Interviewer: What surface of the target, 4-carboxymuconolactone decarboxylase from Sphingomonadaceae, does the binder cover?

Designer: A mostly helical one, where hydrophobic patches lie among acidic and basic side chains. A two-helix minibinder of 63 residues rests across it. Every structure and binding effect here is a prediction, and none is an experimental measurement.

Interviewer: The target sequence is: MGEKRDQAMQLLQKMLAPEISAQLAKGPSGPKFAGDLGEMSMNNIFEPLWTNETLDPRTRSLVTVAILIALRATEELEIHFPAAIRNGATLDELEQVIYQASGYAGFPAAHSARQVAIAALERAGMLG

The starting binder, our first parent, is: DPFPDPSMTLYDLFYLIQFFVDLLRELKANGGSPEEIEAVRDILHDVGEEFFDRMEERRAERQ

Predicted complex (target, then binder):
Amino acid sequence: MGEKRDQAMQLLQKMLAPEISAQLAKGPSGPKFAGDLGEMSMNNIFEPLWTNETLDPRTRSLVTVAILIALRATEELEIHFPAAIRNGATLDELEQVIYQASGYAGFPAAHSARQVAIAALERAGMLG
Amino acid sequence: DPFPDPSMTLYDLFYLIQFFVDLLRELKANGGSPEEIEAVRDILHDVGEEFFDRMEERRAERQ
């Protein structure tokens, strides 16, 4: 856990201004409080779910995107919109998920999701 | 050197995704510059692509 965090910070120090990197190196979650959460999530939840074909990967991605839109988890959506395309969703299907969310999660959440989707999908070369 | 490092495990990549998502959130909330935010987005894209490539491989092995 700490070694992996140190590697990621070292990479970011090559890419970010030193004063911002130093602020982030202070460790916003504290060194040891709840520090195993990521590994526990990967080993016990994410890997078992994303390898289980009861829901095919496309369907899991559409469900995941819908939940993240409702939570307003825009940073996670930057990963999950391109992941959904990789898992077999179409742009038309993602558009419909955003529209569905406007009715069940509200227009502000749907608008934020649209903005994230455009930026993330363009970065991935998937909007062409 | 290639990034992400090909020797990284699926768990290493997942940790990096969580780390960079948290970093992106912090930069946005604490006045990170647009250049810093875009740099984090670029690296998050690269790590995410590799992670999902490996998830596809893991699924194929379990079928």

What happens with E26N/R41H?

Designer: That variant ranks worse and is set aside. In the parent, binder Glu26 has no steady target contact, while Arg41, on the second helix, lies against target Glu78 and Arg123 and forms a salt bridge with Glu78. A shorter, mostly neutral histidine may lose that bridge, but the variant has no reliable pose to show it.

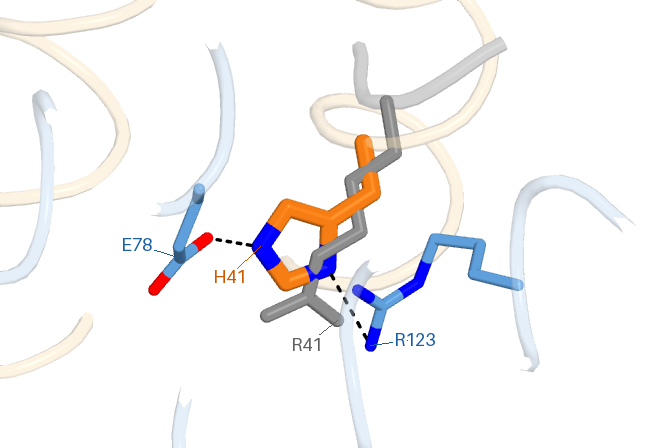
R41H beside target Glu78 and Arg123, with the old side chain gray, the new one orange and target residues blue. Dashes in these pictures mark polar contacts in a single prediction; the text counts only contacts that most of the models share.

Interviewer: And R41K on its own?

Designer: Predicted affinity rises, and this becomes the parent. Lysine keeps the bridge to target Glu78 and still sits near the like charge of Arg123, so the local contacts don't explain the gain. Farther along, binder Phe52 now touches target Trp50 and His80, and binder Arg59 touches Glu53. Perhaps the slimmer side chain lets the helix settle better.

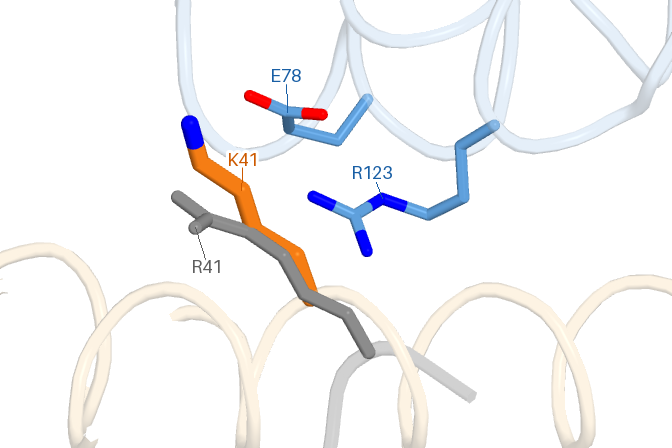
R41K with target Glu78 and Arg123.

Interviewer: What does Y11T/E36L do?

Designer: Computed binding holds level, so the parent stays. On the first helix, Tyr11 covers target Gly38 and Glu39, whereas the smaller threonine reaches only Glu39. On the second, leucine rests on target Leu12, which Glu36 only grazes. A small loss may offset a small gain, or neither may matter much.

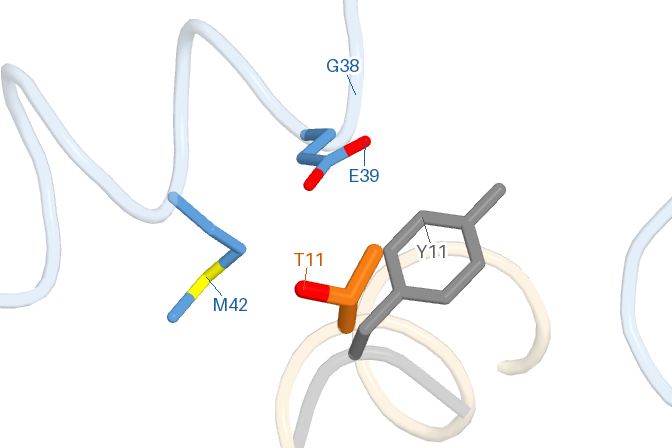
Y11T with target Gly38, Glu39 and Met42.

Interviewer: How about F14G/F20I/V21A/K41R?

Designer: It is predicted to bind far worse, and is dropped. Binder Phe14 lies across target Gly38, Ser41, Met42 and Phe46, while glycine hardly reaches Met42. Ile20 loses the contact that Phe20 has with target Leu24, and Ala21 only brushes target Glu75 and Glu76. Arginine at 41 keeps the bridge but undoes the earlier gain. The pose shifts, bringing binder Asp22 near the like-charged target Glu76. Stripping side-chain bulk from the first helix is a likely cause, though the blame can't be divided.

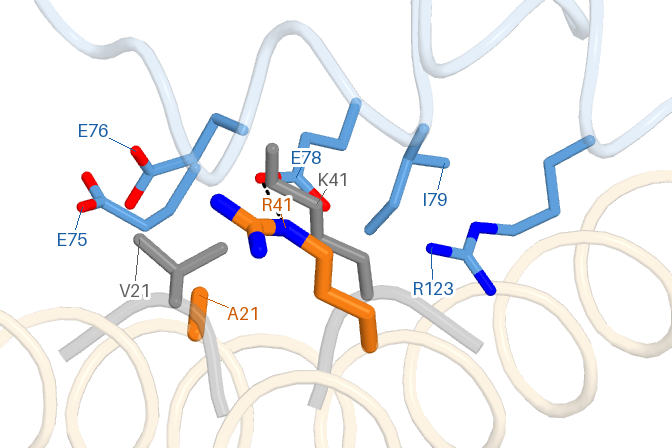
K41R/V21A with target Glu75, Glu76, Glu78, Ile79 and Arg123.

Interviewer: What comes of L24A/E36A/E38K/K41E?

Designer: Computed binding goes down sharply, and the parent stands. Binder Ala24 loses most of leucine's contact with target Glu75, and Ala36 loses a faint one with Leu12. The charge reversals disturb a complementary arrangement, in which binder Glu38 pairs with target Arg123 and binder Lys41 with target Glu78. Lys38 finds no partner. Glu41 does bridge to Arg123, but it also sits beside Glu78, which probably repels it.

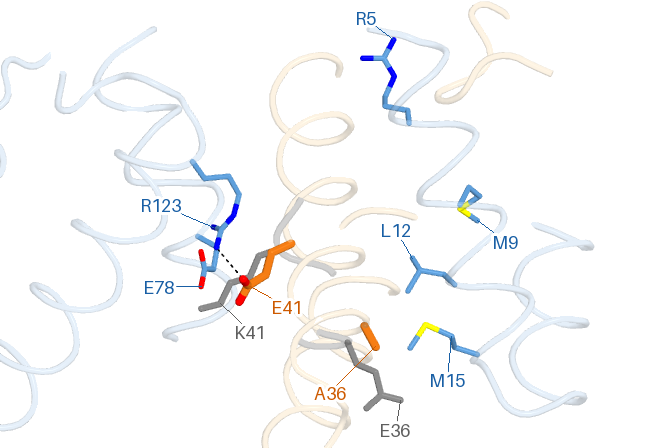
K41E/E36A with target Arg5, Met9, Leu12, Met15, Glu78 and Arg123.

Interviewer: And F14L/L24W/F52P/R62N?

Designer: This one ranks far worse, has no dependable pose and is discarded. In the parent, Phe14 covers the target's Met42 patch, Leu24 meets Glu75, Phe52 contacts Trp50, His80 and Ala83, and Arg62 hydrogen-bonds to Thr51. Proline is a natural suspect, since it removes a ring and disrupts helical backbone hydrogen bonding, but all four sites change together.

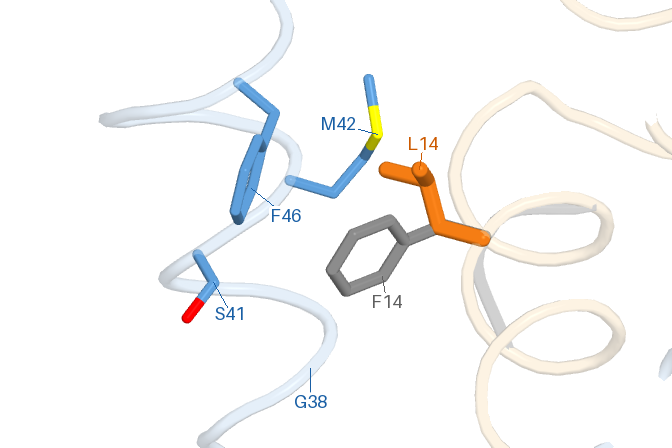
F14L, with the variant laid onto the parent's pose, near target Gly38, Ser41, Met42 and Phe46.

Interviewer: What about F14H/F52W?

Designer: Predicted affinity increases, and both substitutions pass into the new parent. Binder His14 keeps the same neighbours as phenylalanine and adds a hydrogen bond to target Ser41, so a polar ring seems suited to this partly polar patch. Binder Trp52 keeps target Trp50 and Ala83, gives up His80, and spreads onto Phe46, Arg86 and Asn87. Binder Phe51 and Met55 also close onto target Phe46, although binder Arg59 lets go of Trp50. Either substitution, or both, could account for the gain.

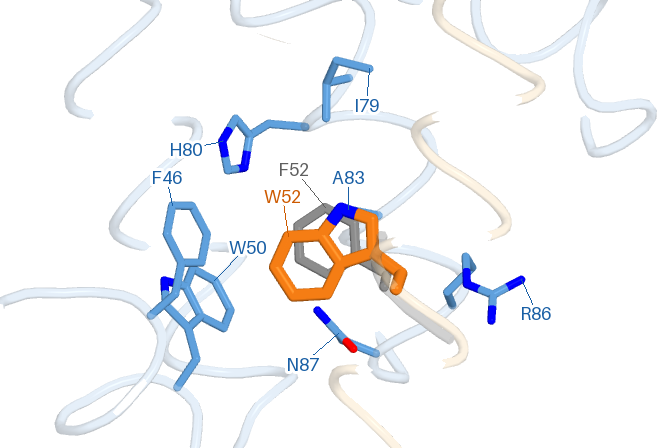
F52W with target Phe46, Trp50, Ile79, His80, Ala83, Arg86 and Asn87.

Interviewer: How does Y15K/K41H/E49Y/F51V fare?

Designer: Predicted affinity falls steeply, so none is kept. With no trustworthy pose, only the parent's contacts offer clues. Binder Tyr15 rests on target Pro28, Lys41 bridges to Glu78, Glu49 bridges to Arg86, and Phe51 covers Met42 and Phe46. The variant puts both ion pairs and both ring contacts at risk.

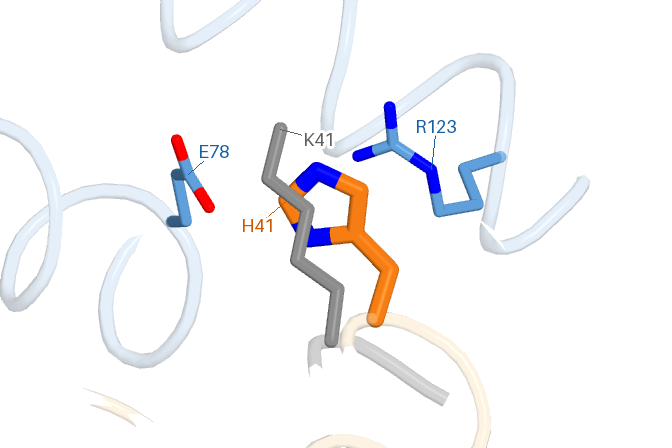
K41H with target Glu78 and Arg123.

Interviewer: What is the effect of Y15W/D46A?

Designer: The ranking is about the same, and the parent is retained. Binder Trp15 extends tyrosine's contact with the target's Pro28 loop to Leu24 and Gly27. Binder Ala46 touches target Arg5, where aspartate has no steady partner. Meanwhile binder Arg59 loses its bridge to target Glu53. Extra contact evidently doesn't guarantee a better prediction.

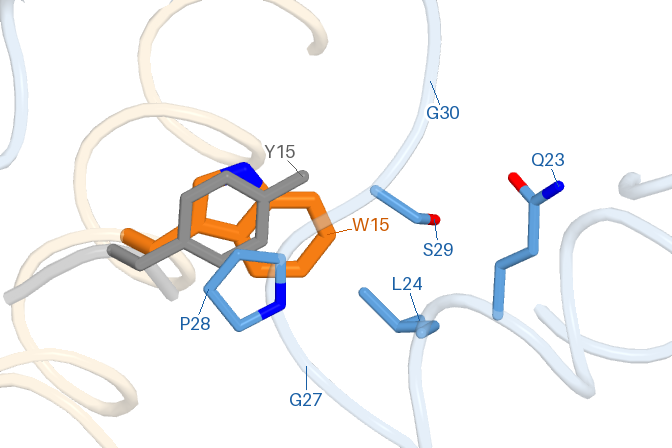
Y15W with target Gln23, Leu24, Gly27, Pro28, Ser29 and Gly30.

Interviewer: And L24M/R25K/K28R/E38V?

Designer: It ranks much worse and is not carried forward. Binder Met24 and Arg28 keep their contacts with target Glu75 and both reach Glu78, while binder Lys41 loses its bridge to that residue, possibly through competition. Arg28 also lacks lysine's hydrogen bond to target Thr74. Binder Lys25 bridges only to target Glu76, where arginine bridges to Glu75 too, and Val38 cannot pair with target Arg123. Even swaps that preserve charge may rearrange such a network.

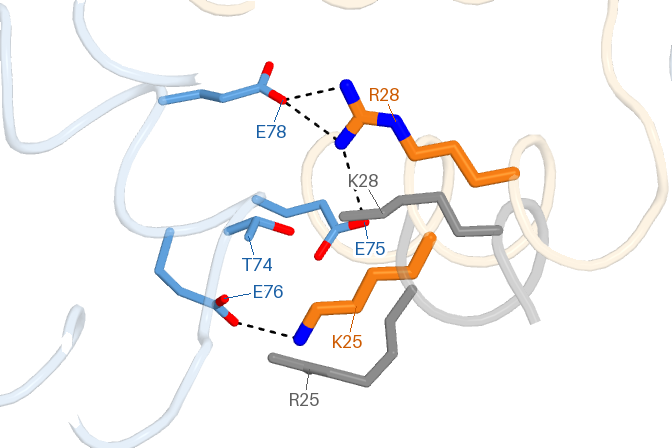
K28R/R25K with target Thr74, Glu75, Glu76 and Glu78.

Interviewer: What happens with L24S/K41L/M55G/Q63H?

Designer: Computed binding goes down a long way, leaving the parent in place, and the pose is too uncertain to read. Serine offers less surface than binder Leu24 against target Glu75, and leucine at 41 has no charge for Glu78. Glycine removes the side chain that Met55 lays on target Phe46 and Trp50, and may loosen the helix. Gln63, at the binder's tip, hardly meets target Glu53, so it seems the least likely cause.

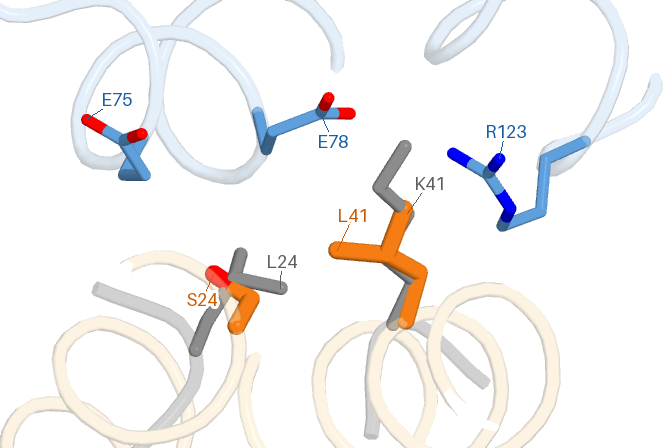
K41L/L24S with target Glu75, Glu78 and Arg123.

Interviewer: How about D1A/Y11W/H45F/R62H?

Designer: Predicted affinity is essentially unchanged, and so is the parent. Binder position 1 makes no steady contact either way. Trp11 keeps target Met42 and gains Glu47, but loses Glu39 and tyrosine's hydrogen bond to Asn43. Phe45 adds target Pro82 to histidine's contacts with Arg123 and Ala124. His62 still touches target Thr51, without arginine's hydrogen bonds to it and to the Glu47 backbone. New packing may be compensating for lost polar contacts.

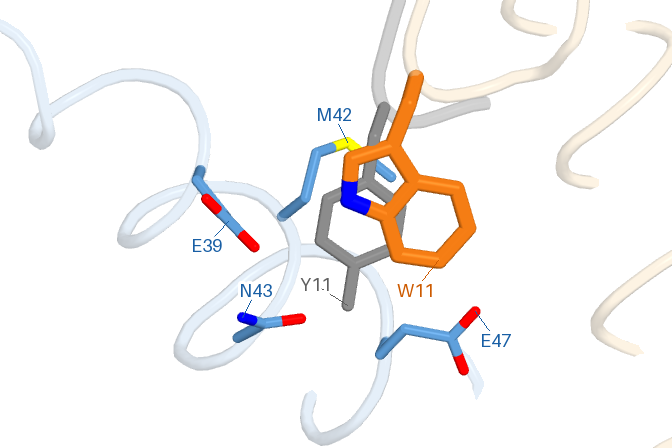
Y11W with target Glu39, Met42, Asn43 and Glu47.

Interviewer: What does Y15W/D53K give?

Designer: It ranks level with the parent and isn't adopted. Binder Trp15 sits on target Pro28, as tyrosine does. Lys53 gives up aspartate's salt bridge with target Arg86 and simply lies against it. That bridge appears dispensable, perhaps because binder Glu49 and Glu56 are also placed to pair with Arg86.

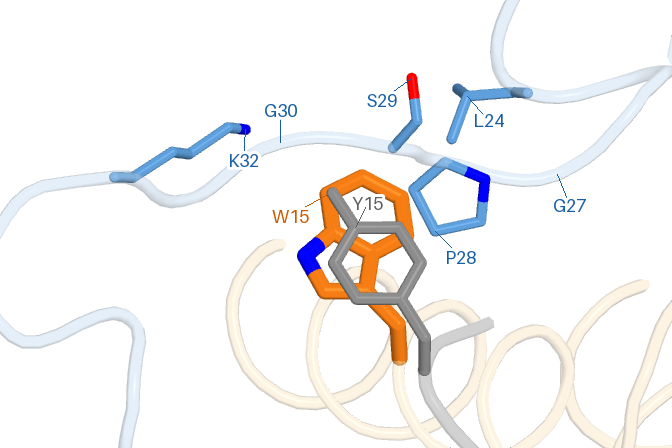
Y15W with target Leu24, Gly27, Pro28, Ser29, Gly30 and Lys32.

Interviewer: And Y15W/V21I/D53K/R62K?

Designer: This variant is predicted to bind better and becomes the parent, with all four substitutions. Binder Trp15 and Lys53 make the same contacts as in the previous variant, where they are neutral as a pair, which points to V21I, R62K or the combination. Ile21 touches target Glu76, where valine touches Glu75 as well. Lys62 keeps arginine's hydrogen bonds to target Thr51 and the Glu47 backbone, and adds a salt bridge with Glu47. That bridge is a plausible contributor, but it isn't isolated.

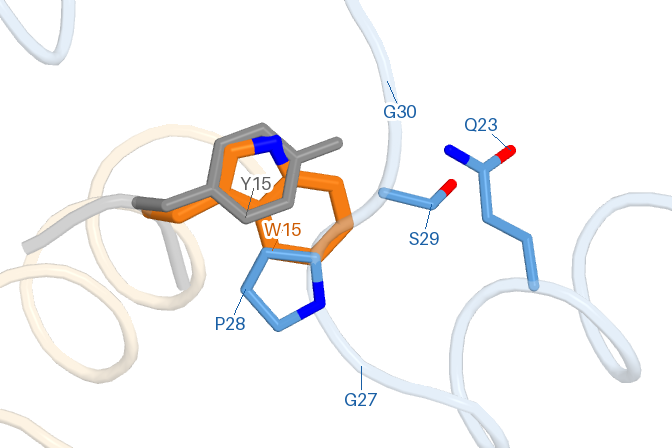
Y15W with target Gln23, Gly27, Pro28, Ser29 and Gly30.

Interviewer: What about H14F/A29Q?

Designer: Predicted affinity decreases, so the parent stays. Binder Phe14 covers the same target patch as histidine but cannot hydrogen-bond to Ser41. Position 29, on the first helix, has no steady target contact as alanine or glutamine, making the lost bond the likelier explanation.

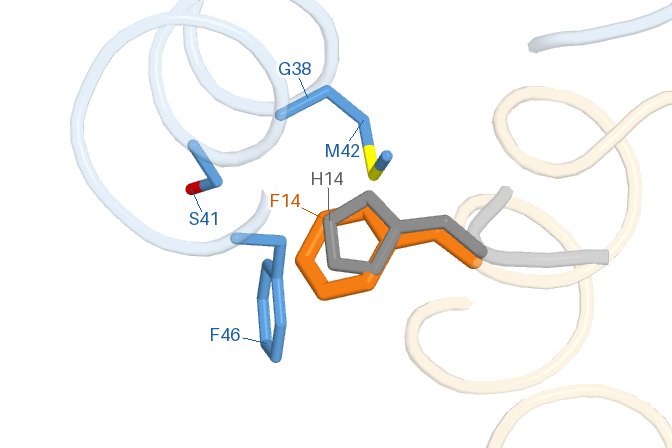
H14F with target Gly38, Ser41, Met42 and Phe46.

Interviewer: And H14F/V40T?

Designer: It also ranks worse and is set aside. The bond to target Ser41 disappears again. Binder Val40 only skims target Leu12 and Met15, and threonine skims just Leu12. Elsewhere, binder Lys28 loses its hydrogen bond to target Thr74. Two declines sharing H14F support histidine there, though neither tests it alone.

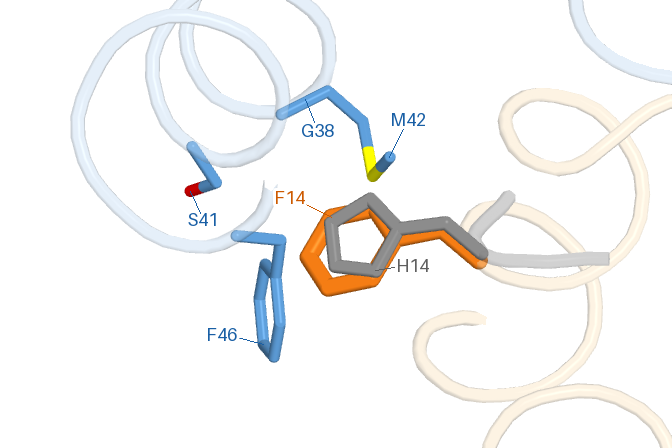
H14F against target Gly38, Ser41, Met42 and Phe46.

Interviewer: What does D46A do by itself?

Designer: Computed binding barely moves, and the parent is kept. Binder Asp46 touches target Arg5 and alanine doesn't, so that contact seems to contribute little.

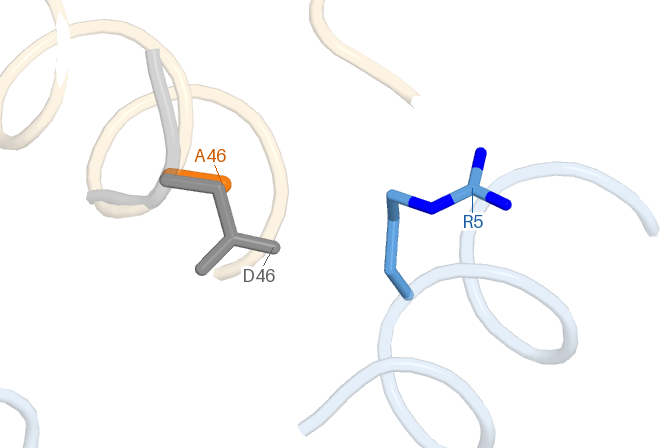
D46A with target Arg5.

Interviewer: Which design ranks best overall?

Designer: The parent carrying F14H/Y15W/V21I/R41K/F52W/D53K/R62K. It ranks far better than the start, and its predicted interface is confident.

Its sequence is: DPFPDPSMTLYDLHWLIQFFIDLLRELKANGGSPEEIEAVKDILHDVGEEFWKRMEERRAEKQ

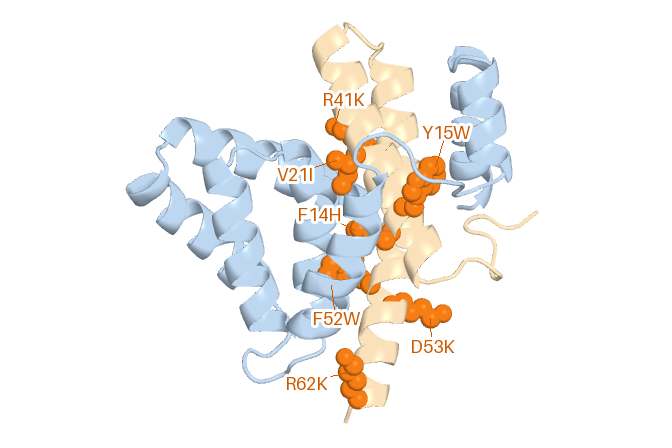
The final complex, with the target pale blue, the binder pale orange and side chains that differ from the start as orange spheres.

Interviewer: So what does this target want from a binder?

Designer: The predictions favor substantial side chains over target Met42, Phe46 and Trp50, supplied by binder Phe51, Trp52 and Met55. Beside them, position 14 does best with histidine, a ring that can also hydrogen-bond to target Ser41.

They also favor matched charges around that core. Binder Arg25 and Lys28 face target Glu75 and Glu76, with Leu24 packed alongside. Position 41 prefers lysine to arginine at target Glu78. Acidic binder residues 38 and 42 meet target Arg123, and 49 and 56 meet Arg86. Binder Lys62 suits target Glu47 and Thr51. Binder positions 11, 15, 45, 46 and 53 appear more tolerant.

The changes to avoid, judging mostly from combined substitutions, are glycine or proline at helical contact sites, shrinking the side chains at binder positions 14, 24, 51, 52 or 55, and removing or reversing the charges at 38 and 41.